# Variants of a minibinder against an Acinetobacter PepSY domain-containing protein

The target was a PepSY domain-containing protein from Acinetobacter.

Target sequence: MKKLVFMLWFAAAGLSHAGMNVETFLTAERQSITLGDSVEDMQMRMKASPITVNSYVLPQKDQKEDLAIDYTYEIENMRYVITVVNGKISQIQTENLNK

Starting binder sequence: GVTFTFDVDVDEKDDKTTYTITAKNDDTGKTVTYLINLQSSEDFFEVDDITRIEDDVFFLTGTIYRRDGDDATPLAPIILIIDLNN

Backbone model:
Amino acid sequence: MKKLVFMLWFAAAGLSHAGMNVETFLTAERQSITLGDSVEDMQMRMKASPITVNSYVLPQKDQKEDLAIDYTYEIENMRYVITVVNGKISQIQTENLNK
Amino acid sequence: GVTFTFDVDVDEKDDKTTYTITAKNDDTGKTVTYLINLQSSEDFFEVDDITRIEDDVFFLTGTIYRRDGDDATPLAPIILIIDLNN
């Protein structure tokens, strides 16, 4: 019982630091990037290029296929994967890349 | 002067298309690479403009399109800030 609780706590702590979904974050220049922001505002505020852009269709959902675009930024040991749908941020995932 | 090279390589496999954008400062050799991955054979990317905004910094604008017969529908803009300073 004690060992199981310890292992669950350790696993939860690991998840809280890697690949977290957030609603907002501050850039190095202290501008917010927030769910619902336009992709244009996001790109201007980030003031950096994504290292990768991945476009994919959201499959097996309604007859109207929505395009999802993942913009991946790596800035100072943080990875941000920002998902844009219909021109607006729908998801922000952050990860500390600790080396 | 300083010379810059911009290249877009296209690789099509298994209904996926990968665009590799490579920008290089020909004087210093500084090179940056960006990947655009499209997971539909009907989608494609085109560069719209490359504008120099500082001595070694460029804006590249492009658009992802969906092919629909003879038409192409713009789906999303892509803006890259390309910094070729050392």
């Amino acid at each position: 019982m004690k060992k199981l609780v310890f292992m669950l706590w350790f696993a939860a702590a690991g998840l809280s630091h890697a690949g977290m979904n957030v609603e907002t974050f501050l850039t190095a220049e202290r501008q917010s990037i927030t769910l619902g922001d336009s992709v244009e505002d996001m790109q201007m505020r980030m003031k950096a290029s994504p290292i990768t852009v991945n476009s994919y269709v959201l499959p097996q959902k309604d007859q109207k296929e929505d395009l999802a675009i993942d913009y991946t930024y790596e800035i100072e040991n943080m990875r941000y994967v920002i998902t844009v749908v219909n021109g607006k941020i729908s998801q922000i995932q952050t990860e500390n890349l600790n080396k | 002067g300083v010379t810059f090279t911009f290249d877009v390589d296209v690789d099509e496999k298994d209904d996926k298309t990968t665009y590799t954008i490579t920008a290089k400062n020909d004087d210093t050799g500084k090179t940056v690479t960006y990947l655009i991955n499209l997971q539909s054979s009907e989608d494609f990317f085109e560069v719209d403009d490359i504008t120099r905004i500082e001595d070694d910094v460029f804006f590249l604008t492009g658009t992802i399109y969906r092919r629909d017969g003879d038409d192409a529908t713009p789906l999303a803009p892509i803006i890259l800030i390309i910094d070729l300073n050392n």

All structures and binding outcomes described here were predicted by computation, and none was measured in an assay.

(1) The mutation A76→W placed a large indole on strand 6 of the binder, where alanine had rested against target I69. The variant was predicted to perform worse than the starting binder, which remained the working design. No reliable bound arrangement emerged, so the tryptophan's contacts could not be assigned. A site that had accepted a methyl group may have been unable to take the ring without disturbing the fit.

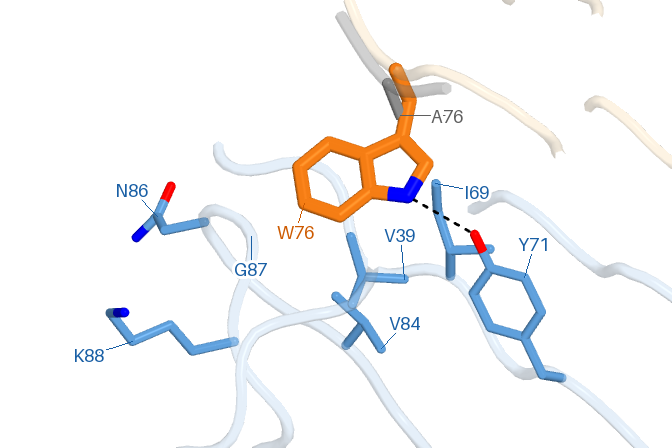
A76→W near target V39, I69, Y71 and V84, with the old side chain in gray, the new one in orange and target residues in blue. Throughout, dashed lines are the polar contacts of just the one model drawn; the text follows the consensus of the predictions, so the two can differ.

(2) I79→P altered a strand 6 residue that had touched target Q43 and hydrogen-bonded to it through the backbone. So edited, the binder was predicted to bind more strongly, and the mutation entered the working design. The proline lay against V39, E40 and Q43 of the target helix. Binder I64 and I78 gained contacts with target L67 and I69, respectively, although binder P77 lost its backbone hydrogen bond to target Y71. The compact ring probably suited the helix surface, and its restricted backbone may have helped to position its neighbors.

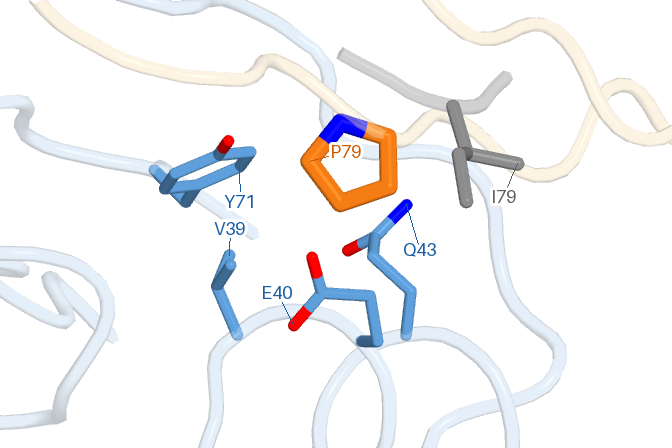
I79→P with target V39, E40, Q43 and Y71.

(3) I78→L and I82→K were made together on strand 6, where I78 had packed against target I69 and I82 had only grazed target S49. Predicted affinity diminished relative to the working design, and neither was kept. L78 reached target V53, I69 and Y71, while K82 settled against S49, so the broader contact did not explain the result. Both mutations removed a β-branched residue, a type that favors strands, but any such cost could not be assigned to either alone.

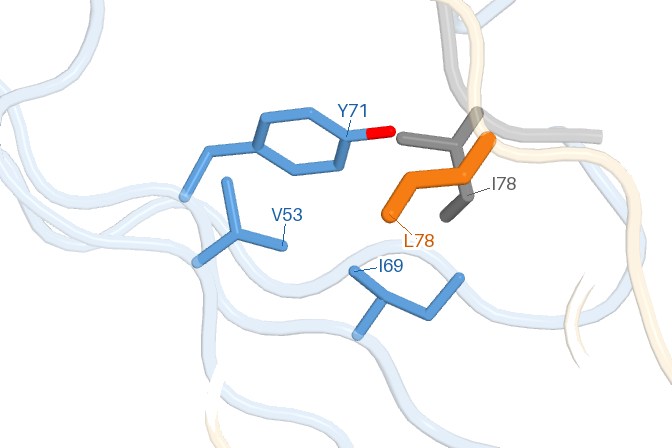
I78→L with target V53, I69 and Y71.

(4) A76→V and I78→Y enlarged two strand 6 side chains. In the working design, A76 had brushed target L67 and I69, and I78 had leaned on I69. Against the target, the variant performed far worse in the prediction and was set aside. It could not be placed on the target with confidence. Crowding near target I69 was a plausible cause, though this variant did not separate the two mutations.

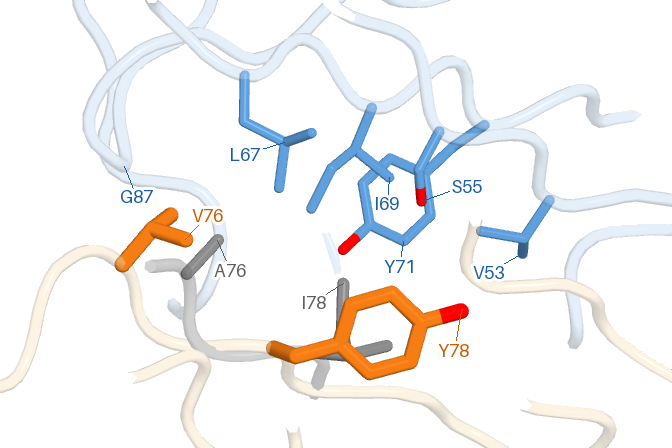
A76→V and I78→Y with target V53, S55, L67, I69 and Y71.

(5) I64→L exchanged a strand 5 residue that had touched target L67 for its isomer. The edited binder was expected to bind less strongly, and isoleucine stayed. Leucine still met L67, but binder I78 lost its contact with target I69. Moving the branch point apparently disturbed neighboring packing, which suggested that shape mattered at this patch as well as hydrophobicity.

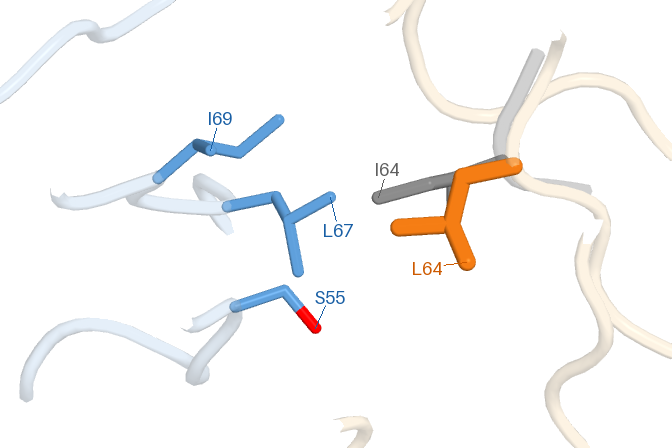
I64→L with target S55, L67 and I69.

(6) N37→Y fell on strand 3. The asparagine had paired its backbone with target V53 and S55, and had both touched and hydrogen-bonded to target N54. Computed affinity was roughly retained, and the working design was left unchanged. Tyrosine preserved the backbone pairing and lay against target T52 and N54, while binder Q39 took up a hydrogen bond to N54. The position probably tolerated the exchange because its chief contribution came from the main chain.

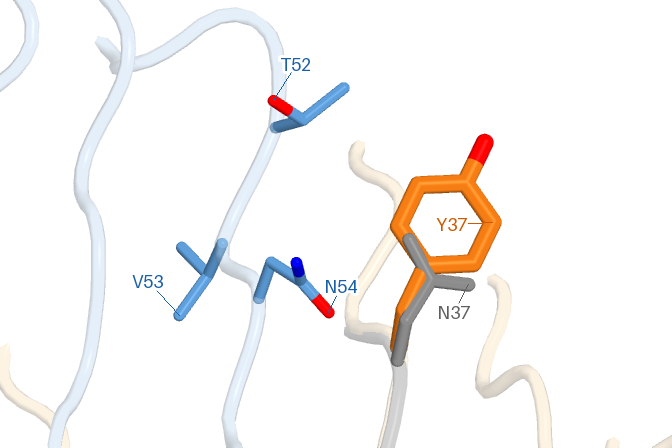
N37→Y with target T52, V53 and N54.

(7) P77→N and L80→F were combined on strand 6. P77 had made only glancing contact with target E40, I69 and Y71, and L80 had rested on target P50. The variant was predicted to outperform the working design, and both mutations were carried forward. In a shifted pose, the N77 backbone hydrogen-bonded to target Q43, and F80 covered target S49 and P50. Binder L35 gained backbone pairing with target I51, while binder F59 and I64 lost their contacts with target M44 and L67. Aromatic rings often pack well against proline, and this or the longer strand pairing may have helped, although neither mutation was tested alone here.

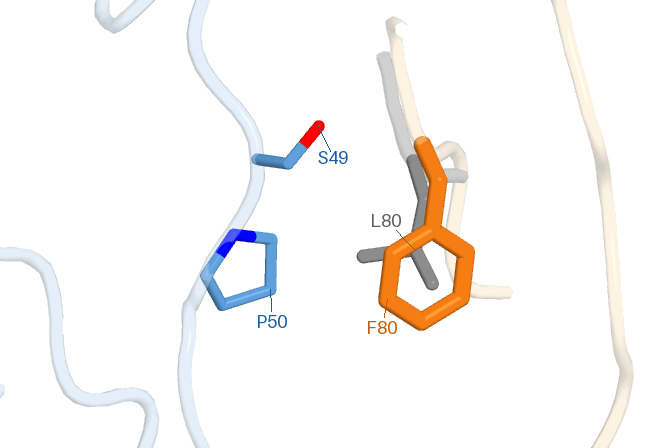
L80→F with target S49 and P50, the old binder laid onto the new pose.

(8) D83→N removed a negative charge from a strand 6 position that had made no persistent contact with the target. With this mutation, the binder was predicted to bind far less strongly, so aspartate was kept. The pose moved, and N83 formed hydrogen bonds with target K47 and S49. However, binder L35 lost its pairing with target I51, binder N77 its bond to target Q43, and binder I78 its contact with target V53. The new bonds to the target loop may have come at the expense of a better overall alignment.

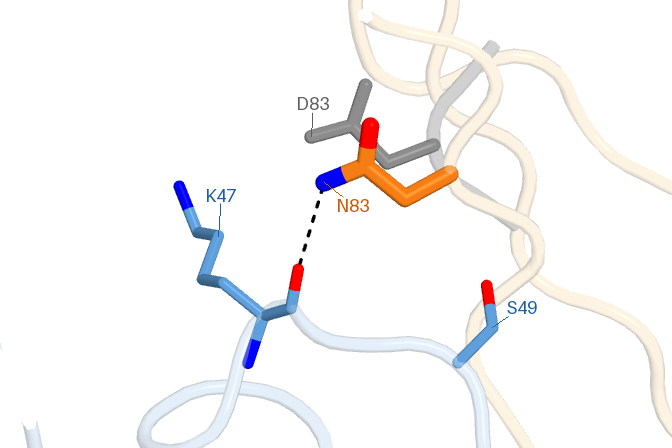
D83→N with target K47 and S49, the old binder laid onto the new pose.

(9) F80→L restored leucine on strand 6, where phenylalanine had spanned target S49 and P50. Modelled affinity fell sharply against the working design, and F80 remained. Leucine touched only P50. Because binder N77 was still present, the comparison isolated position 80 and indicated that the ring mattered in this version of the binder, perhaps because its flat face covered more of the target loop.

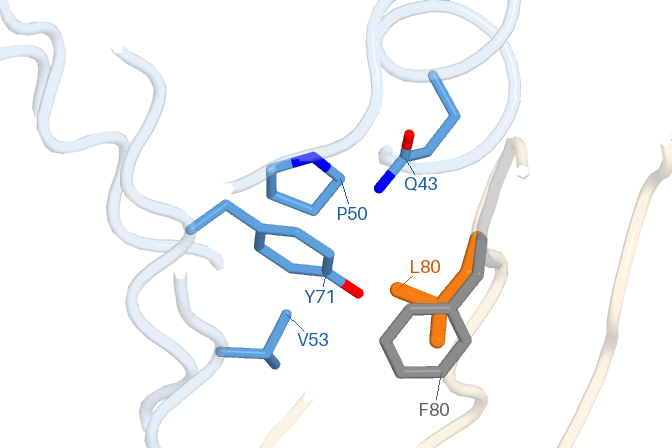
F80→L with target Q43, P50, V53 and Y71, the old binder laid onto the new pose.

(10) A76→W was paired with P79→L on strand 6. A76 had lightly touched target I69 and Y71, and P79 had sat against target Q43. The variant's predicted performance was far below that of the working design, and both mutations were dropped. W76 reached target V39, I69, V84 and G87 and hydrogen-bonded to Y71, but L79 scarcely met target Q43, and binder N77 lost its bond to that residue. The tryptophan's contacts seemingly failed to offset a looser fit at Q43. Either mutation could have contributed, since tryptophan had fared worse in variant 1 and proline had helped in variant 2.

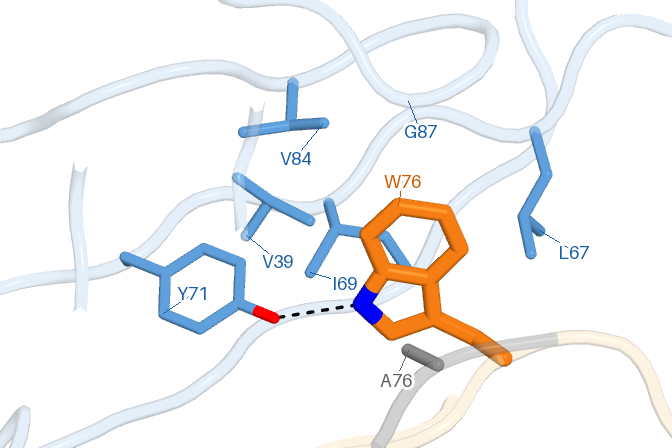
A76→W with target V39, I69, Y71, V84 and G87.

(11) I81→M replaced a strand 6 residue that had packed against target K47 and made a backbone hydrogen bond to target S49. The edited binder was expected to bind about as strongly, and the working design kept isoleucine. Methionine held the bond to S49 but gave up the K47 contact, which therefore seemed to contribute little.

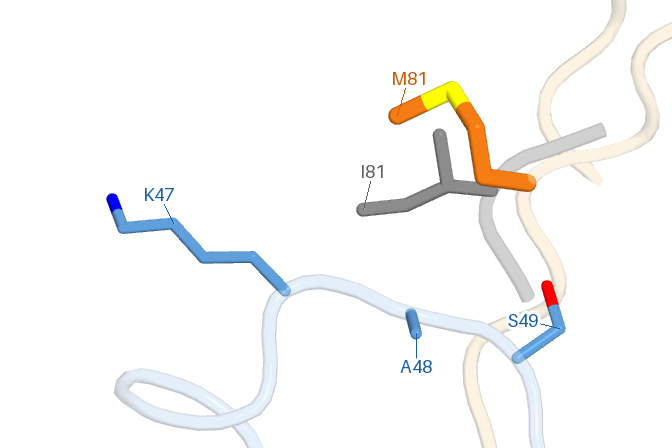
I81→M with target K47, A48 and S49.

(12) Q39→P lay in the binder loop after strand 3, where glutamine had paired its backbone with target S55 and touched target Y56. Predicted affinity was greatly diminished, and the mutation was not adopted. Proline met target Y56 and V57 but no longer paired with S55. The pose shifted, separating binder I78 from target V53 and binder F80 from target S49. Proline has no amide hydrogen and restricts the backbone, and either property could have disrupted the end of the strand pairing.

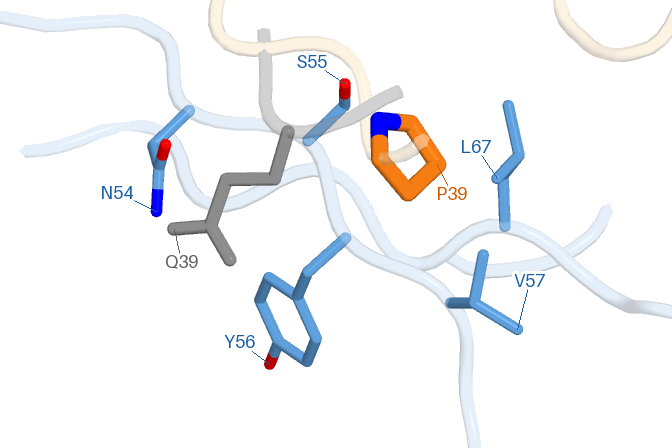
Q39→P with target S55, Y56 and V57.

(13) F80→K put a flexible, charged side chain on strand 6 in place of the ring that had covered target S49 and P50. Against the target, the variant was computed to perform far worse than the working design and was discarded. No dependable model of the complex was obtained. Lysine presumably made a poor partner for the nonpolar ring of target P50, where burying a charge would have been costly.

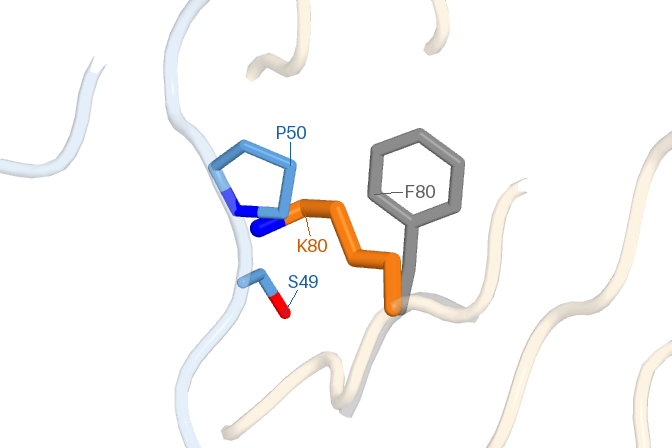
F80→K with target S49 and P50, the variant laid onto the earlier design's pose.

(14) Y34→I substituted a smaller, β-branched residue on strand 3, where tyrosine had rested against target S49. So edited, the binder was predicted to bind far more strongly, and it became the working design. I34 packed against target P50 in a shifted pose. Binder E54 formed a salt bridge with target K47, and binder F59 met target Q43 and M44. In exchange, binder N77, I78 and F80 lost their respective interactions with target Q43, V53 and S49. Removing the bulky phenol probably allowed the binder's sheet to settle against the target's helix and adjoining loop.

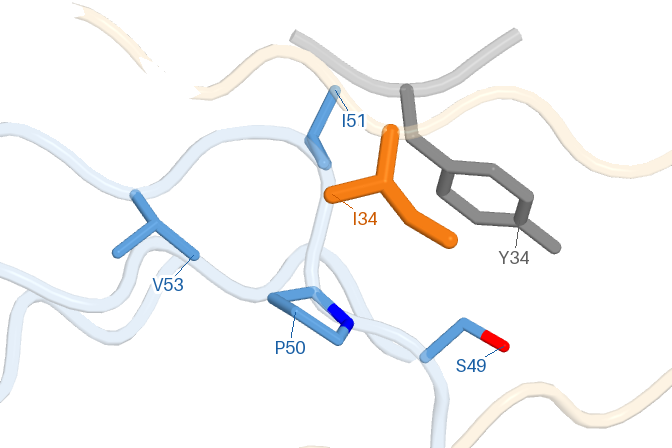
Y34→I with target S49, P50, I51 and V53.

(15) N37→E on strand 3 accompanied F80→L on strand 6. N37 had bonded to target N54 and paired with target V53 and S55, while F80 now rested only on target P50. Predicted affinity was approximately retained, and the working design stood. E37 kept the backbone pairing, binder Q39 supplied a hydrogen bond to target N54, and L80 touched target P50 and Y71. The contrast with variant 9 suggested that the aromatic ring mattered less once binder I34 also covered P50, although compensation by E37 could not be excluded.

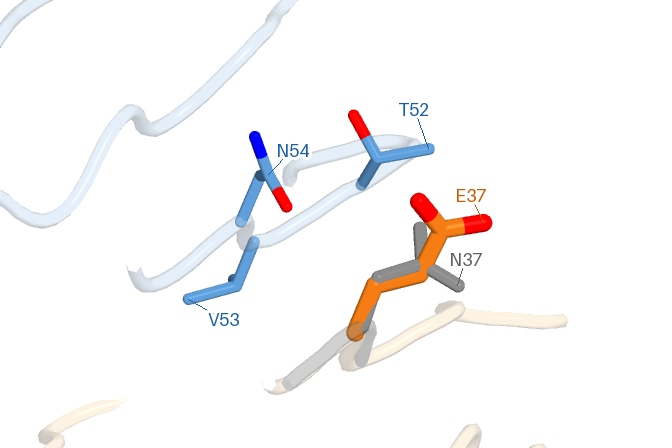
N37→E with target T52, V53 and N54.

(16) I78→Y was made alone on strand 6, where isoleucine had contacted target I69. The variant was predicted to perform worse than the working design and was not kept. Tyrosine reached target V53, S55 and I69 and hydrogen-bonded to the S55 backbone, but binder P79 lost its packing against target Q43. As in variants 3 and 4, a design without isoleucine here fared worse, possibly because its compact, β-branched shape helped to seat the strand.

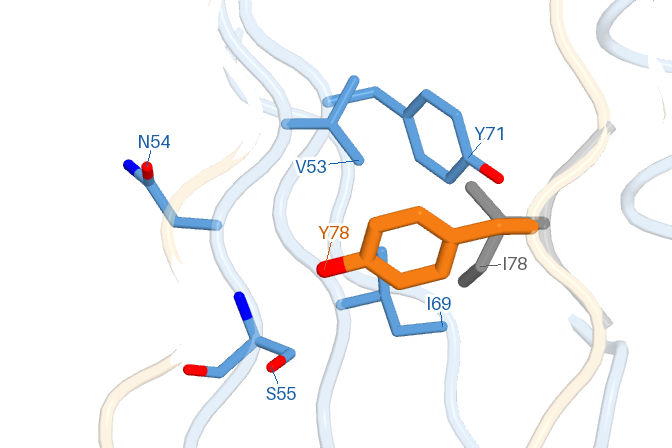
I78→Y with target V53, S55, I69 and Y71.

The best design overall was variant 14, which carried Y34→I, P77→N, I79→P and L80→F. Its interface was modelled with confidence, and it was predicted to bind far better than the starting binder.

Final binder sequence: GVTFTFDVDVDEKDDKTTYTITAKNDDTGKTVTILINLQSSEDFFEVDDITRIEDDVFFLTGTIYRRDGDDATPLANIPFIIDLNN

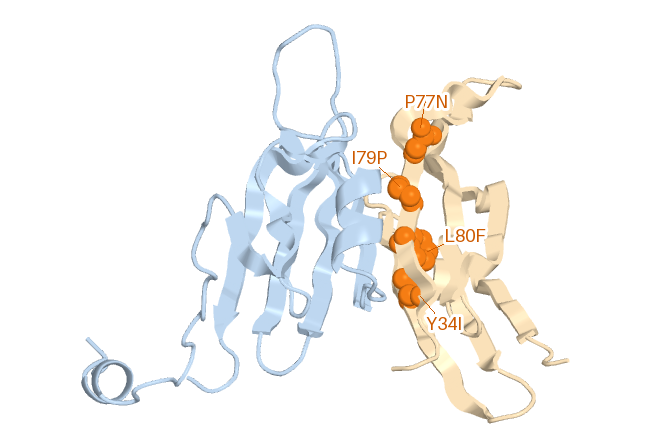
The whole final complex, with the target in pale blue, the binder in pale orange and the side chains that differ from the start as orange spheres.

The predictions favored a binder that paired its backbone, through L35, N37 and Q39, with the target strand from I51 to S55. Beside this pairing they favored compact nonpolar side chains: isoleucine at binder position 34 against target P50, isoleucines at 64 and 78 against target L67 and I69, and proline at 79 against the target helix. Binder position 80 called for a hydrophobic residue over target P50, with phenylalanine more dependable than leucine. Salt bridges from binder E54 and R66 to target K47 and E65 also featured in the final interface, as did packing by binder F59 and L75, but these positions were not varied.

Binder positions 37 and 81, which bonded through the backbone, tolerated the replacements tried. The predictions disfavored proline at binder position 39, lysine at 80, asparagine in place of aspartate at 83, and every variant that enlarged A76 or replaced I64 or I78. Added local contacts often brought no predicted benefit when the strand pairing or the fit against target Q43 suffered.